Mutations in a minibinder against a bacterial PD-(D/E)XK nuclease-like domain-containing protein

Target sequence: MLRPSKEERLKYKVDYAQDTEFSAFARLLQSKWRERKGYPATQYGNFIDADFAKVSKVNFLTANIQELVTKEIHNARISGGLIGQPRIWHNLLSSQPLCFNLFGELHYDLELATIYFQRLFPDKIDKVTAVRFEYSPGRGDSKYIGDHSAFDVFVEYTKGKHRGFIGIEVKYAESLREETKLKAEKNYKERYATVTEESGIFINNSVPFLRQPPLSQIWRDHLLSIATKQDYDEGFFVFLFPSGNTHCQAGVDNYRKYLANDLEEENGFCPRYLEDFINALADISIRLYTRIKITILGRWQLI

Starting binder, a 74-residue minibinder: SILENMQEYYEELMEELQETEKELEEAMKKAEDSDDDDDDDDDAKSANNGLREKIYELRLELEWLSEEMQEAQQ

Here is the predicted structure of the unmutated complex.
Amino acid sequence: MLRPSKEERLKYKVDYAQDTEFSAFARLLQSKWRERKGYPATQYGNFIDADFAKVSKVNFLTANIQELVTKEIHNARISGGLIGQPRIWHNLLSSQPLCFNLFGELHYDLELATIYFQRLFPDKIDKVTAVRFEYSPGRGDSKYIGDHSAFDVFVEYTKGKHRGFIGIEVKYAESLREETKLKAEKNYKERYATVTEESGIFINNSVPFLRQPPLSQIWRDHLLSIATKQDYDEGFFVFLFPSGNTHCQAGVDNYRKYLANDLEEENGFCPRYLEDFINALADISIRLYTRIKITILGRWQLI
Amino acid sequence: SILENMQEYYEELMEELQETEKELEEAMKKAEDSDDDDDDDDDAKSANNGLREKIYELRLELEWLSEEMQEAQQ
């Protein structure tokens, strides 16, 4: 993927030398979308003016999604979770708005969510019973992983008499190196090593490598899913990222080398392309597809 | 409590802001030491736009959070 021209980056206020090739492309797309919609800008092209963005809520596709985001900001204040403001409203490059736009209508329509996830995971799911956002199972509890890790989306489902879950982490322009090595070392907990070793799904002596970027974020979310299985009959972790994000792809490929078994049914690590999740929406609702398609394709260039 | 959660988050953002400001200061000092002044101001600006954006976002977030914390105390 080639970087956009210098001239185009300057025109759209997205000239960031430290961007990866994918990030530069993604940032330009977001600024172009904002310009095409006529929304007020800042000095940074991938931001909408913060006050306008909060009032208008135009970063979110439907009234249902806008209401959901408002509710989740309030819930985060209560629970000690984190939904940053004005970031959620005005930062067009952030993966969190993408997450709400992709899954937010499914929160309100569990019959549609059932069809959607059945297509993505054949023979796995009888019924989706919840779609939750910024969900932190066992937050701070050493019976889990002892930190404040959360899934971007947490899907609960049934299969026969069994209860299952899908923990989903969504990436867009991230490189998996946003956490520095020093910060990863400060965040390290011995509980991570214990869960890793007791799980039986990692090769021996893997912790020294897993605890560092670009693996550490994938590792902690995967460990959270492993620990969460104490509450469910089954569960797995989806790492969802754009196929053009080569840094995420490299992180996934490197992470898999530390799994003792490469079968998703046994290790619970399910990397998936964002494009496949978007395309699956096309099959489940003309109404949802129509409202979401134009914005998702225009902002995230999924074909 | 809600206020305690907000105070912890505020402290985290302040630490990140201070670290990012230090990083920008160091990057600007390095650019001055090695740069041709006539080469290209656009390239010098683009080298640090990521850090400048991060600082911009952090300052906004701290401002909004500070207002929420004041309202929660009333």
């Amino acid at each position: 993927m080639l970087r956009p021209s210098k001239e185009e980056r300057l025109k759209y206020k997205v000239d960031y030398a430290q961007d990866t090739e994918f990030s530069a492309f993604a940032r330009l797309l977001q600024s172009k979308w904002r310009e095409r919609k006529g929304y007020p800008a800042t000095q940074y092209g991938n931001f909408i003016d913060a006050d306008f963005a909060k009032v208008s809520k135009v970063n979110f596709l439907t009234a249902n999604i806008q209401e959901l985001v408002t509710k989740e900001i309030h819930n985060a204040r209560i629970s000690g979770g984190l939904i940053g403001q004005p970031r959620i409203w005005h930062n067009l490059l952030s993966s969190q708005p993408l997450c709400f736009n992709l899954f937010g209508e499914l929160h309100y329509d569990l019959e549609l969510a059932t069809i959607y996830f059945q297509r993505l995971f054949p023979d796995k799911i009888d019924k989706v019973t919840a779609v939750r956002f910024e969900y932190s199972p066992g937050r701070g509890d050493s019976k889990y992983i002892g930190d404040h890790s959360a899934f971007d989306v947490f899907v609960e489902y049934t299969k026969g008499k069994h209860r299952g879950f899908i923990g989903i982490e969504v990436k867009y322009a991230e490189s998996l190196r946003e956490e520095t090595k020093l910060k990863a070392e400060k965040n390290y907990k011995e509980r991570y090593a214990t869960v890793t070793e007791e799980s039986g799904i990692f090769i021996n002596n893997s912790v020294p490598f897993l605890r560092q970027p670009p693996l550490s974020q994938i590792w902690r979310d995967h460990l959270l899913s492993i620990a969460t299985k104490q509450d469910y009959d089954e569960g797995f972790f989806v790492f969802l990222f754009p196929s053009g994000n080569t840094h995420c792809q490299a992180g996934v490929d490197n992470y898999r080398k530390y799994l003792a078994n490469d079968l998703e049914e046994e290790n619970g690590f399910c990397p998936r392309y964002l494009e496949d999740f978007i395309n699956a929406l096309a099959d489940i609702s003309i109404r949802l597809y129509t409202r979401i398609k134009i914005t998702i394709l225009g902002r995230w260039q999924l074909i | 409590s809600i206020l305690e959660n907000m105070q912890e988050y505020y402290e985290e953002l302040m630490e990140e802001l201070q670290e990012t400001e230090k990083e920008l200061e160091e990057a600007m000092k390095k650019a001055e030491d090695s740069d041709d002044d006539d080469d290209d101001d656009d390239d010098a600006k683009s080298a640090n736009n990521g850090l400048r954006e991060k600082i911009y976002e952090l300052r906004l977030e701290l401002e909004w959070l500070s207002e929420e914390m004041q309202e929660a105390q009333q």

All structures and binding outcomes here are computed predictions, and none has been measured.

The first candidate is E57D+E61I, in the binder's second helix. Both glutamates form salt bridges with target Arg87. Glu57 also contacts the target's Phe47 and hydrogen-bonds to its Asn91, while Glu61 lies against its Gly84 and Gln85. The pair sharply lowers predicted affinity, and the starting design remains the running best. No reliable bound structure emerges. Shortening one acid and removing the other may leave Arg87 poorly paired, but their separate effects are unknown.

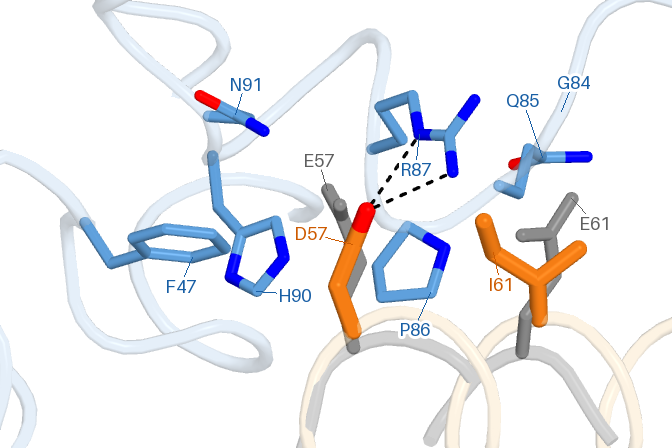
E57D+E61I near target Phe47, Gln85, Arg87 and Asn91, with old side chains in gray, new ones in orange and target residues in blue. Throughout, dashed lines are the polar contacts of just the one model drawn; the description keeps to bonds found in a majority of the models.

N49Y, in the same helix, replaces an asparagine that touches target Tyr16 and hydrogen-bonds to the backbone of target Asp15. With this mutation the binder is predicted to bind better, and it becomes the running best. Tyr49 lies against the target's Asp15, Tyr16 and Tyr44 and hydrogen-bonds to its Lys13 backbone. Elsewhere, binder Glu19 gains a salt bridge with target Lys183, binder Ser46 trades its backbone bond to target Ala17 for a bond to Asp15, and binder Glu53 loses its bond to Tyr16. The longer side chain plausibly helps by reaching Tyr44.

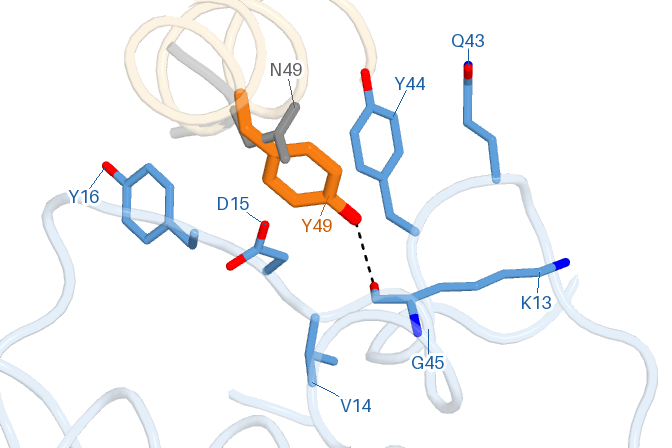
N49Y beside target Lys13, Asp15, Tyr16 and Tyr44.

Y56F removes the hydroxyl from a second-helix tyrosine that rests on the target loop bearing Thr42, Tyr44 and Phe47. For this variant, binding probably persists unchanged, and the running best keeps its tyrosine. Phe56 preserves those contacts and adds target Gln43, which suggests that the ring does the work and the hydroxyl is dispensable.

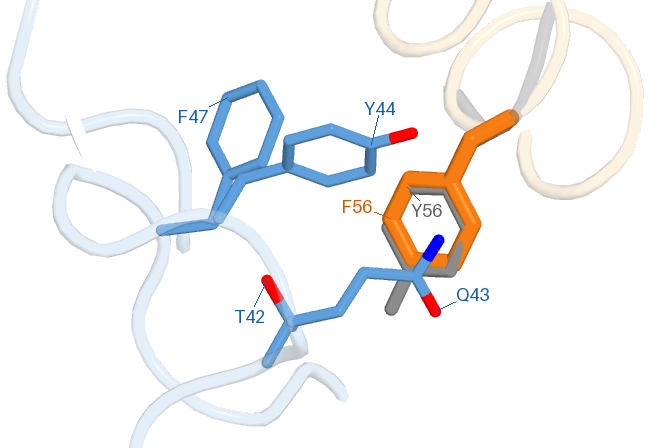
Y56F beside target Thr42, Gln43, Tyr44 and Phe47.

S46D+Y49F alters the binder serine bonded to target Asp15 and the tyrosine bonded to the target's Lys13 backbone. Predicted binding is about level with the running best, so neither mutation is kept. Asp46 forms a salt bridge with target Lys6 but sits near the negative Asp15. Phe49 retains the ring contacts without the hydrogen bond, and binder Glu53 loses its salt bridge with target Arg27. These gains and losses may roughly cancel.

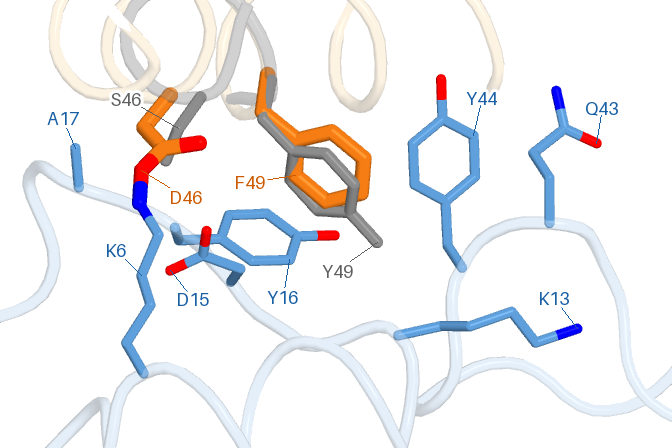
S46D+Y49F near target Lys6, Lys13, Asp15, Tyr16 and Tyr44.

E57Q changes a glutamate that, in the running best, contacts the target's Phe47 and Arg87 and hydrogen-bonds to its Asn91. The binder is now expected to bind far less readily, and the mutation is dropped. The prediction yields no dependable complex. Glutamine is nearly the same size as glutamate but neutral, so a negative charge beside Arg87 probably matters. The aspartate tried earlier kept that charge, but was shorter and came with a second mutation.

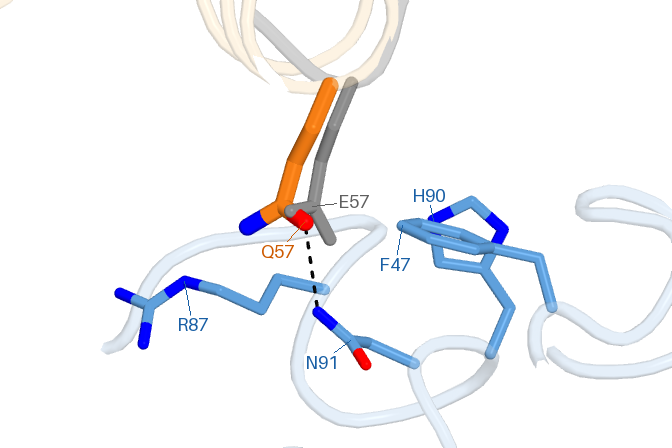
E57Q near target Phe47, Arg87, His90 and Asn91.

Y9L+E53F involves both binder helices. Tyr9, in the first, touches target Leu82. Glu53, in the second, forms a salt bridge with target Arg27 and lies against the target's Tyr44 and Phe47. The modelled interaction suffers greatly, and the running best stands. Leu9 still touches Leu82, and Phe53 meets the target's Tyr16, Tyr44 and Phe47 but cannot pair with Arg27. Extra aromatic contact may be a poor substitute for the salt bridge, although the smaller residue at position 9 could also be responsible.

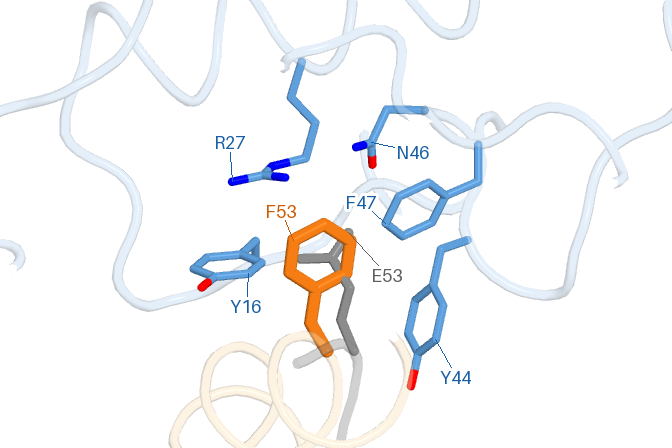
E53F among target Tyr16, Arg27, Tyr44 and Phe47.

Y9L+E53R again replaces the tyrosine on target Leu82, this time with an arginine in place of the glutamate paired with target Arg27. The combination greatly reduces predicted affinity and is set aside. Leu9 keeps its contact. Arg53 touches the target's Tyr44 and Phe47 and makes a backbone hydrogen bond with Tyr44, but brings positive charge close to Arg27, while binder Glu57 loses contact with target Arg87. Repulsion is a likely contributor, though Y9L is shared with the previous candidate and could account for both results.

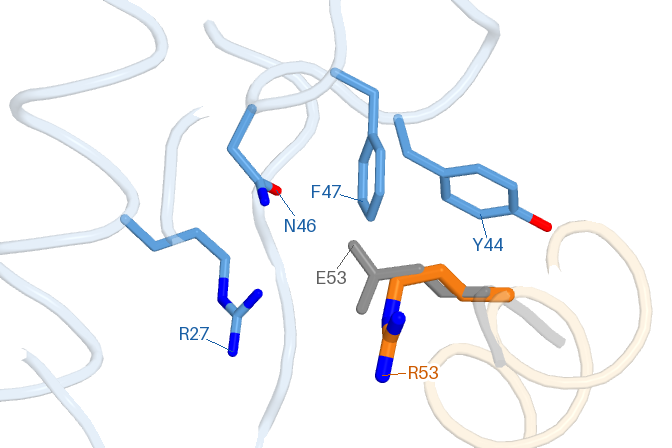
E53R near target Arg27, Tyr44, Asn46 and Phe47.

E19K reverses the charge of a first-helix glutamate that forms a salt bridge with target Lys183. With this change the binder is predicted to bind much worse, so Glu19 stays. No bound arrangement is predicted with confidence. A lysine facing another lysine would turn attraction into repulsion, which may explain the loss.

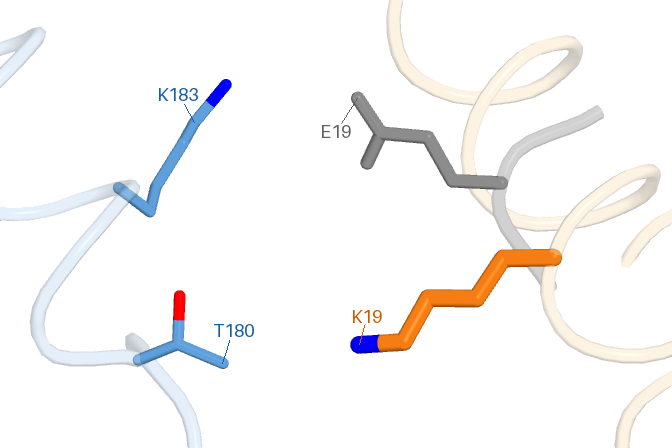
E19K near target Thr180 and Lys183.

Y56K+E61R replaces the binder ring on the target's Thr42, Tyr44 and Phe47, along with a glutamate salt-bridged to target Arg87. For this variant, binding probably deteriorates severely, and the running best is retained. The binder's placement becomes uncertain. Losing the aromatic surface and setting an arginine against Arg87 are both plausible causes, and this candidate cannot separate them.

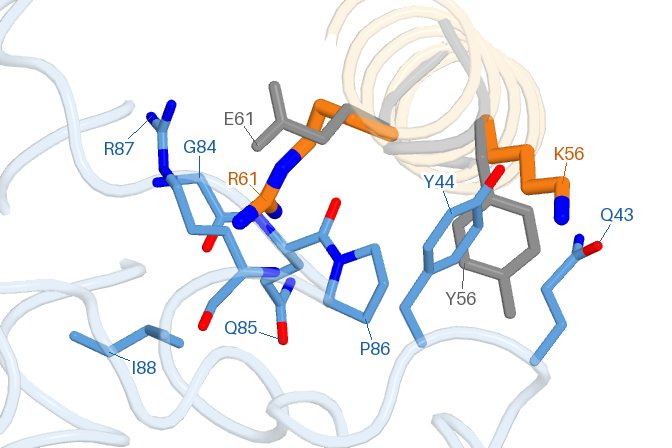
Y56K+E61R, overlaid on the earlier design's pose, near target Gln43, Tyr44, Gln85 and Arg87.

W64I changes a tryptophan late in the second helix that spans the target's Ala50, Lys54, Gln85 and Pro86. The variant is predicted to bind far more loosely than the running best and is discarded. Ile64 reaches only Gln85 and Pro86. Small shifts around the target's Asp15, Tyr16 and Ala17 add some contacts and remove another, evidently without compensating. The broad indole ring seems to cover a surface that isoleucine is too small to span.

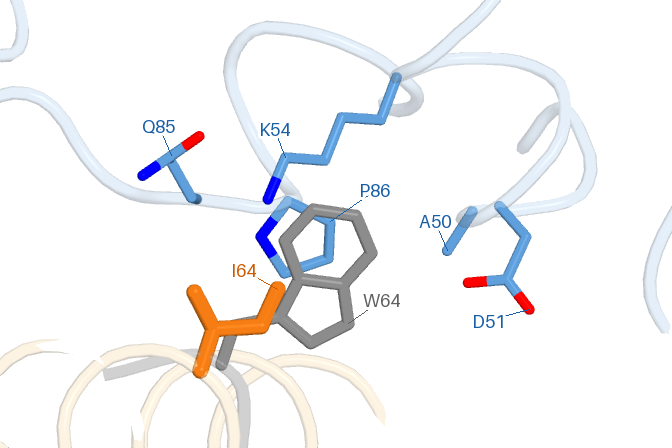
W64I near target Ala50, Lys54, Gln85 and Pro86.

A47L enlarges a second-helix alanine that only grazes the target's Ala17 and Gln18. The binder is expected to bind about as before, and the mutation is not carried forward. Leu47 finds no lasting contact, and binder Tyr49 slips off target Asp15. The position appears too peripheral for added bulk to help.

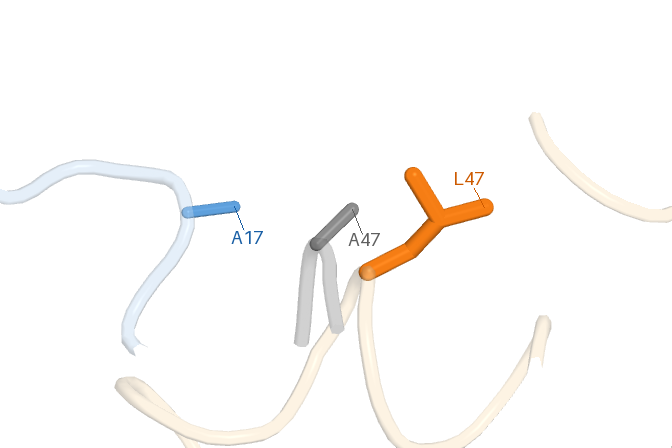
A47L beside target Ala17.

E57A+E68L removes two acids from the second helix. Glu57 contacts the target's Phe47, Arg87 and Asn91, while Glu68 forms a salt bridge with target Arg77 and hydrogen-bonds to target Gln85. The predicted interaction suffers heavily, leaving the running best in place. Ala57 scarcely reaches Phe47, and Leu68 rests against Arg77 without either polar bond. Given the E57Q result, losing Glu57 could be enough, so the cost of E68L is unresolved.

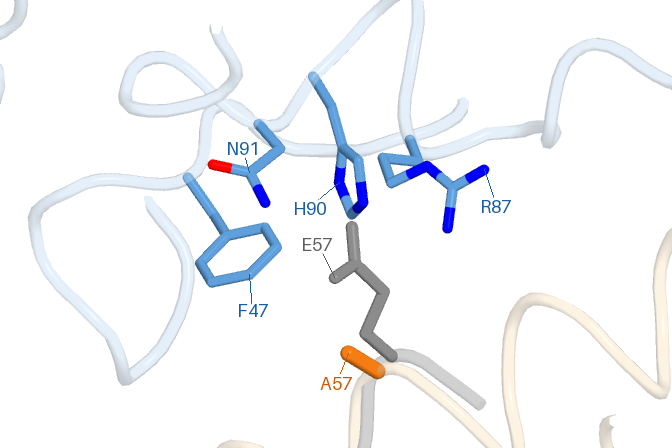
E57A near target Phe47, Arg87, His90 and Asn91.

E53P+L60Y changes the binder glutamate paired with target Arg27 and a second-helix leucine resting on target Pro86. Together they lower predicted affinity by a wide margin, and neither is kept. Pro53 touches the target's Tyr16 and Tyr44 but gives up Arg27 and Phe47, while Tyr60 extends from Pro86 to the target's Ala50 and His90. The binder also loses its salt bridge with target Lys183 and its contacts with target Asp15. A mid-helix proline may distort the binding face besides removing a charge, though crowding by Tyr60 cannot be excluded.

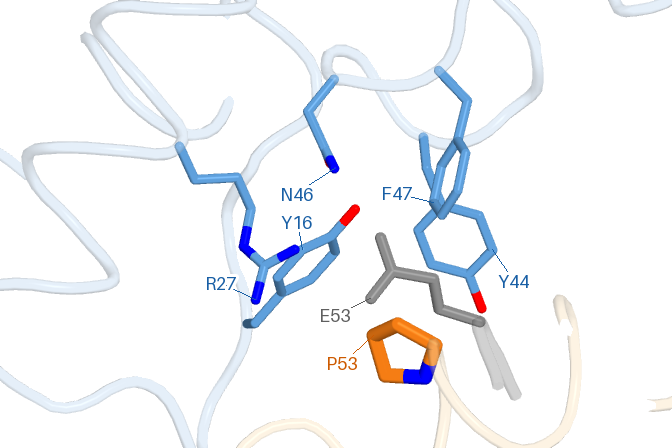
E53P near target Tyr16, Arg27, Tyr44 and Phe47.

D43P+Y49E alters a second-helix aspartate that only brushes target Lys6, and the binder tyrosine that contacts the target's Lys13, Asp15, Tyr16 and Tyr44. With both mutations the binder is predicted to bind better, and this becomes the running best. Pro43 has no persistent target contact, and Glu49 still lies against Tyr16 and Tyr44. Binder Ser46 exchanges its hydrogen bond to Asp15 for simple contact and regains its backbone bond with target Ala17, while binder Glu53 again bonds to Tyr16. Glutamate may keep the reach to Tyr44 while letting its neighbours settle, or proline may steady the start of the helix. Neither mutation is tested alone.

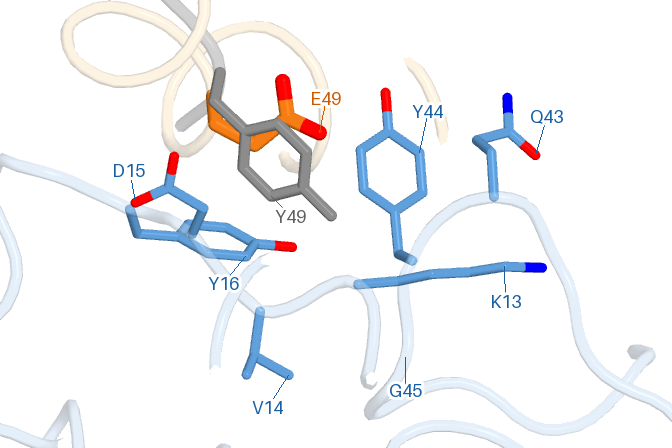
Y49E beside target Lys13, Asp15, Tyr16 and Tyr44.

A31L changes a first-helix alanine that has no stable contact with the target. For this variant, binding probably stays about the same, and the running best is unchanged. Leu31 is also clear of the interface, which likely explains the lack of effect.

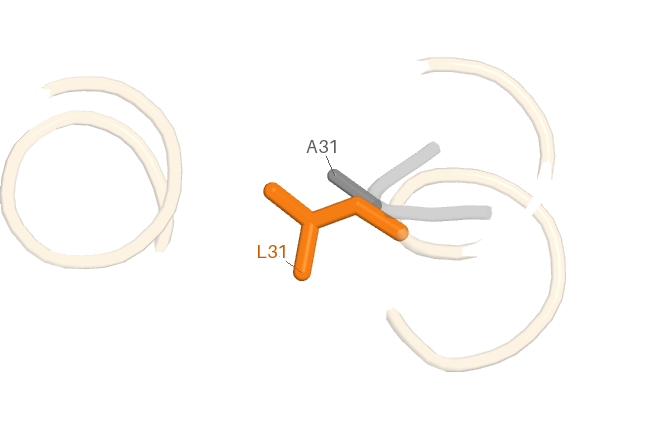
A31L, with no target residue near enough to be drawn.

The best design overall carries D43P+N49E relative to the start, reached by way of Tyr49. It is predicted to bind better than the starting design, and its interface is modelled with confidence.

Final sequence: SILENMQEYYEELMEELQETEKELEEAMKKAEDSDDDDDDDDPAKSANEGLREKIYELRLELEWLSEEMQEAQQ

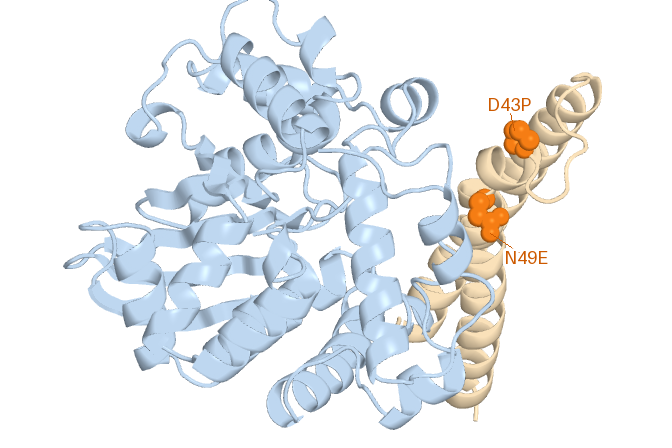
The final complex, with the target in pale blue, the binder in pale orange and the side chains that differ from the start as orange spheres.

Against this target, the predictions favor a binder that presents acids to the target's basic residues and rings to the surfaces between them. The clearest cases are binder Glu57 beside target Arg87, where even glutamine is poorly tolerated, and binder Trp64 across the target's Ala50, Lys54, Gln85 and Pro86. Binder Glu53, Glu61 and Glu68 pair with the target's Arg27, Arg87 and Arg77 respectively and appear worth keeping, as do binder Tyr9 on target Leu82 and binder Leu60 on target Pro86, although each was changed only in combination. The first helix appears to need negative charge near target Lys183, whose partner in the final model is Glu16 rather than Glu19.

Binder position 56 accepts tyrosine or phenylalanine against the target's Tyr44 and Phe47. Position 49 seems to need a side chain that reaches the target's Tyr16 and Tyr44, and it need not be aromatic, since glutamate alongside Pro43 fares best. Leucine at binder position 31 or 47 brings no predicted gain. The predictions argue against neutralizing Glu57, shrinking Trp64 or placing positive charge opposite the target's arginines and lysines, and more tentatively against proline in the middle of the second helix.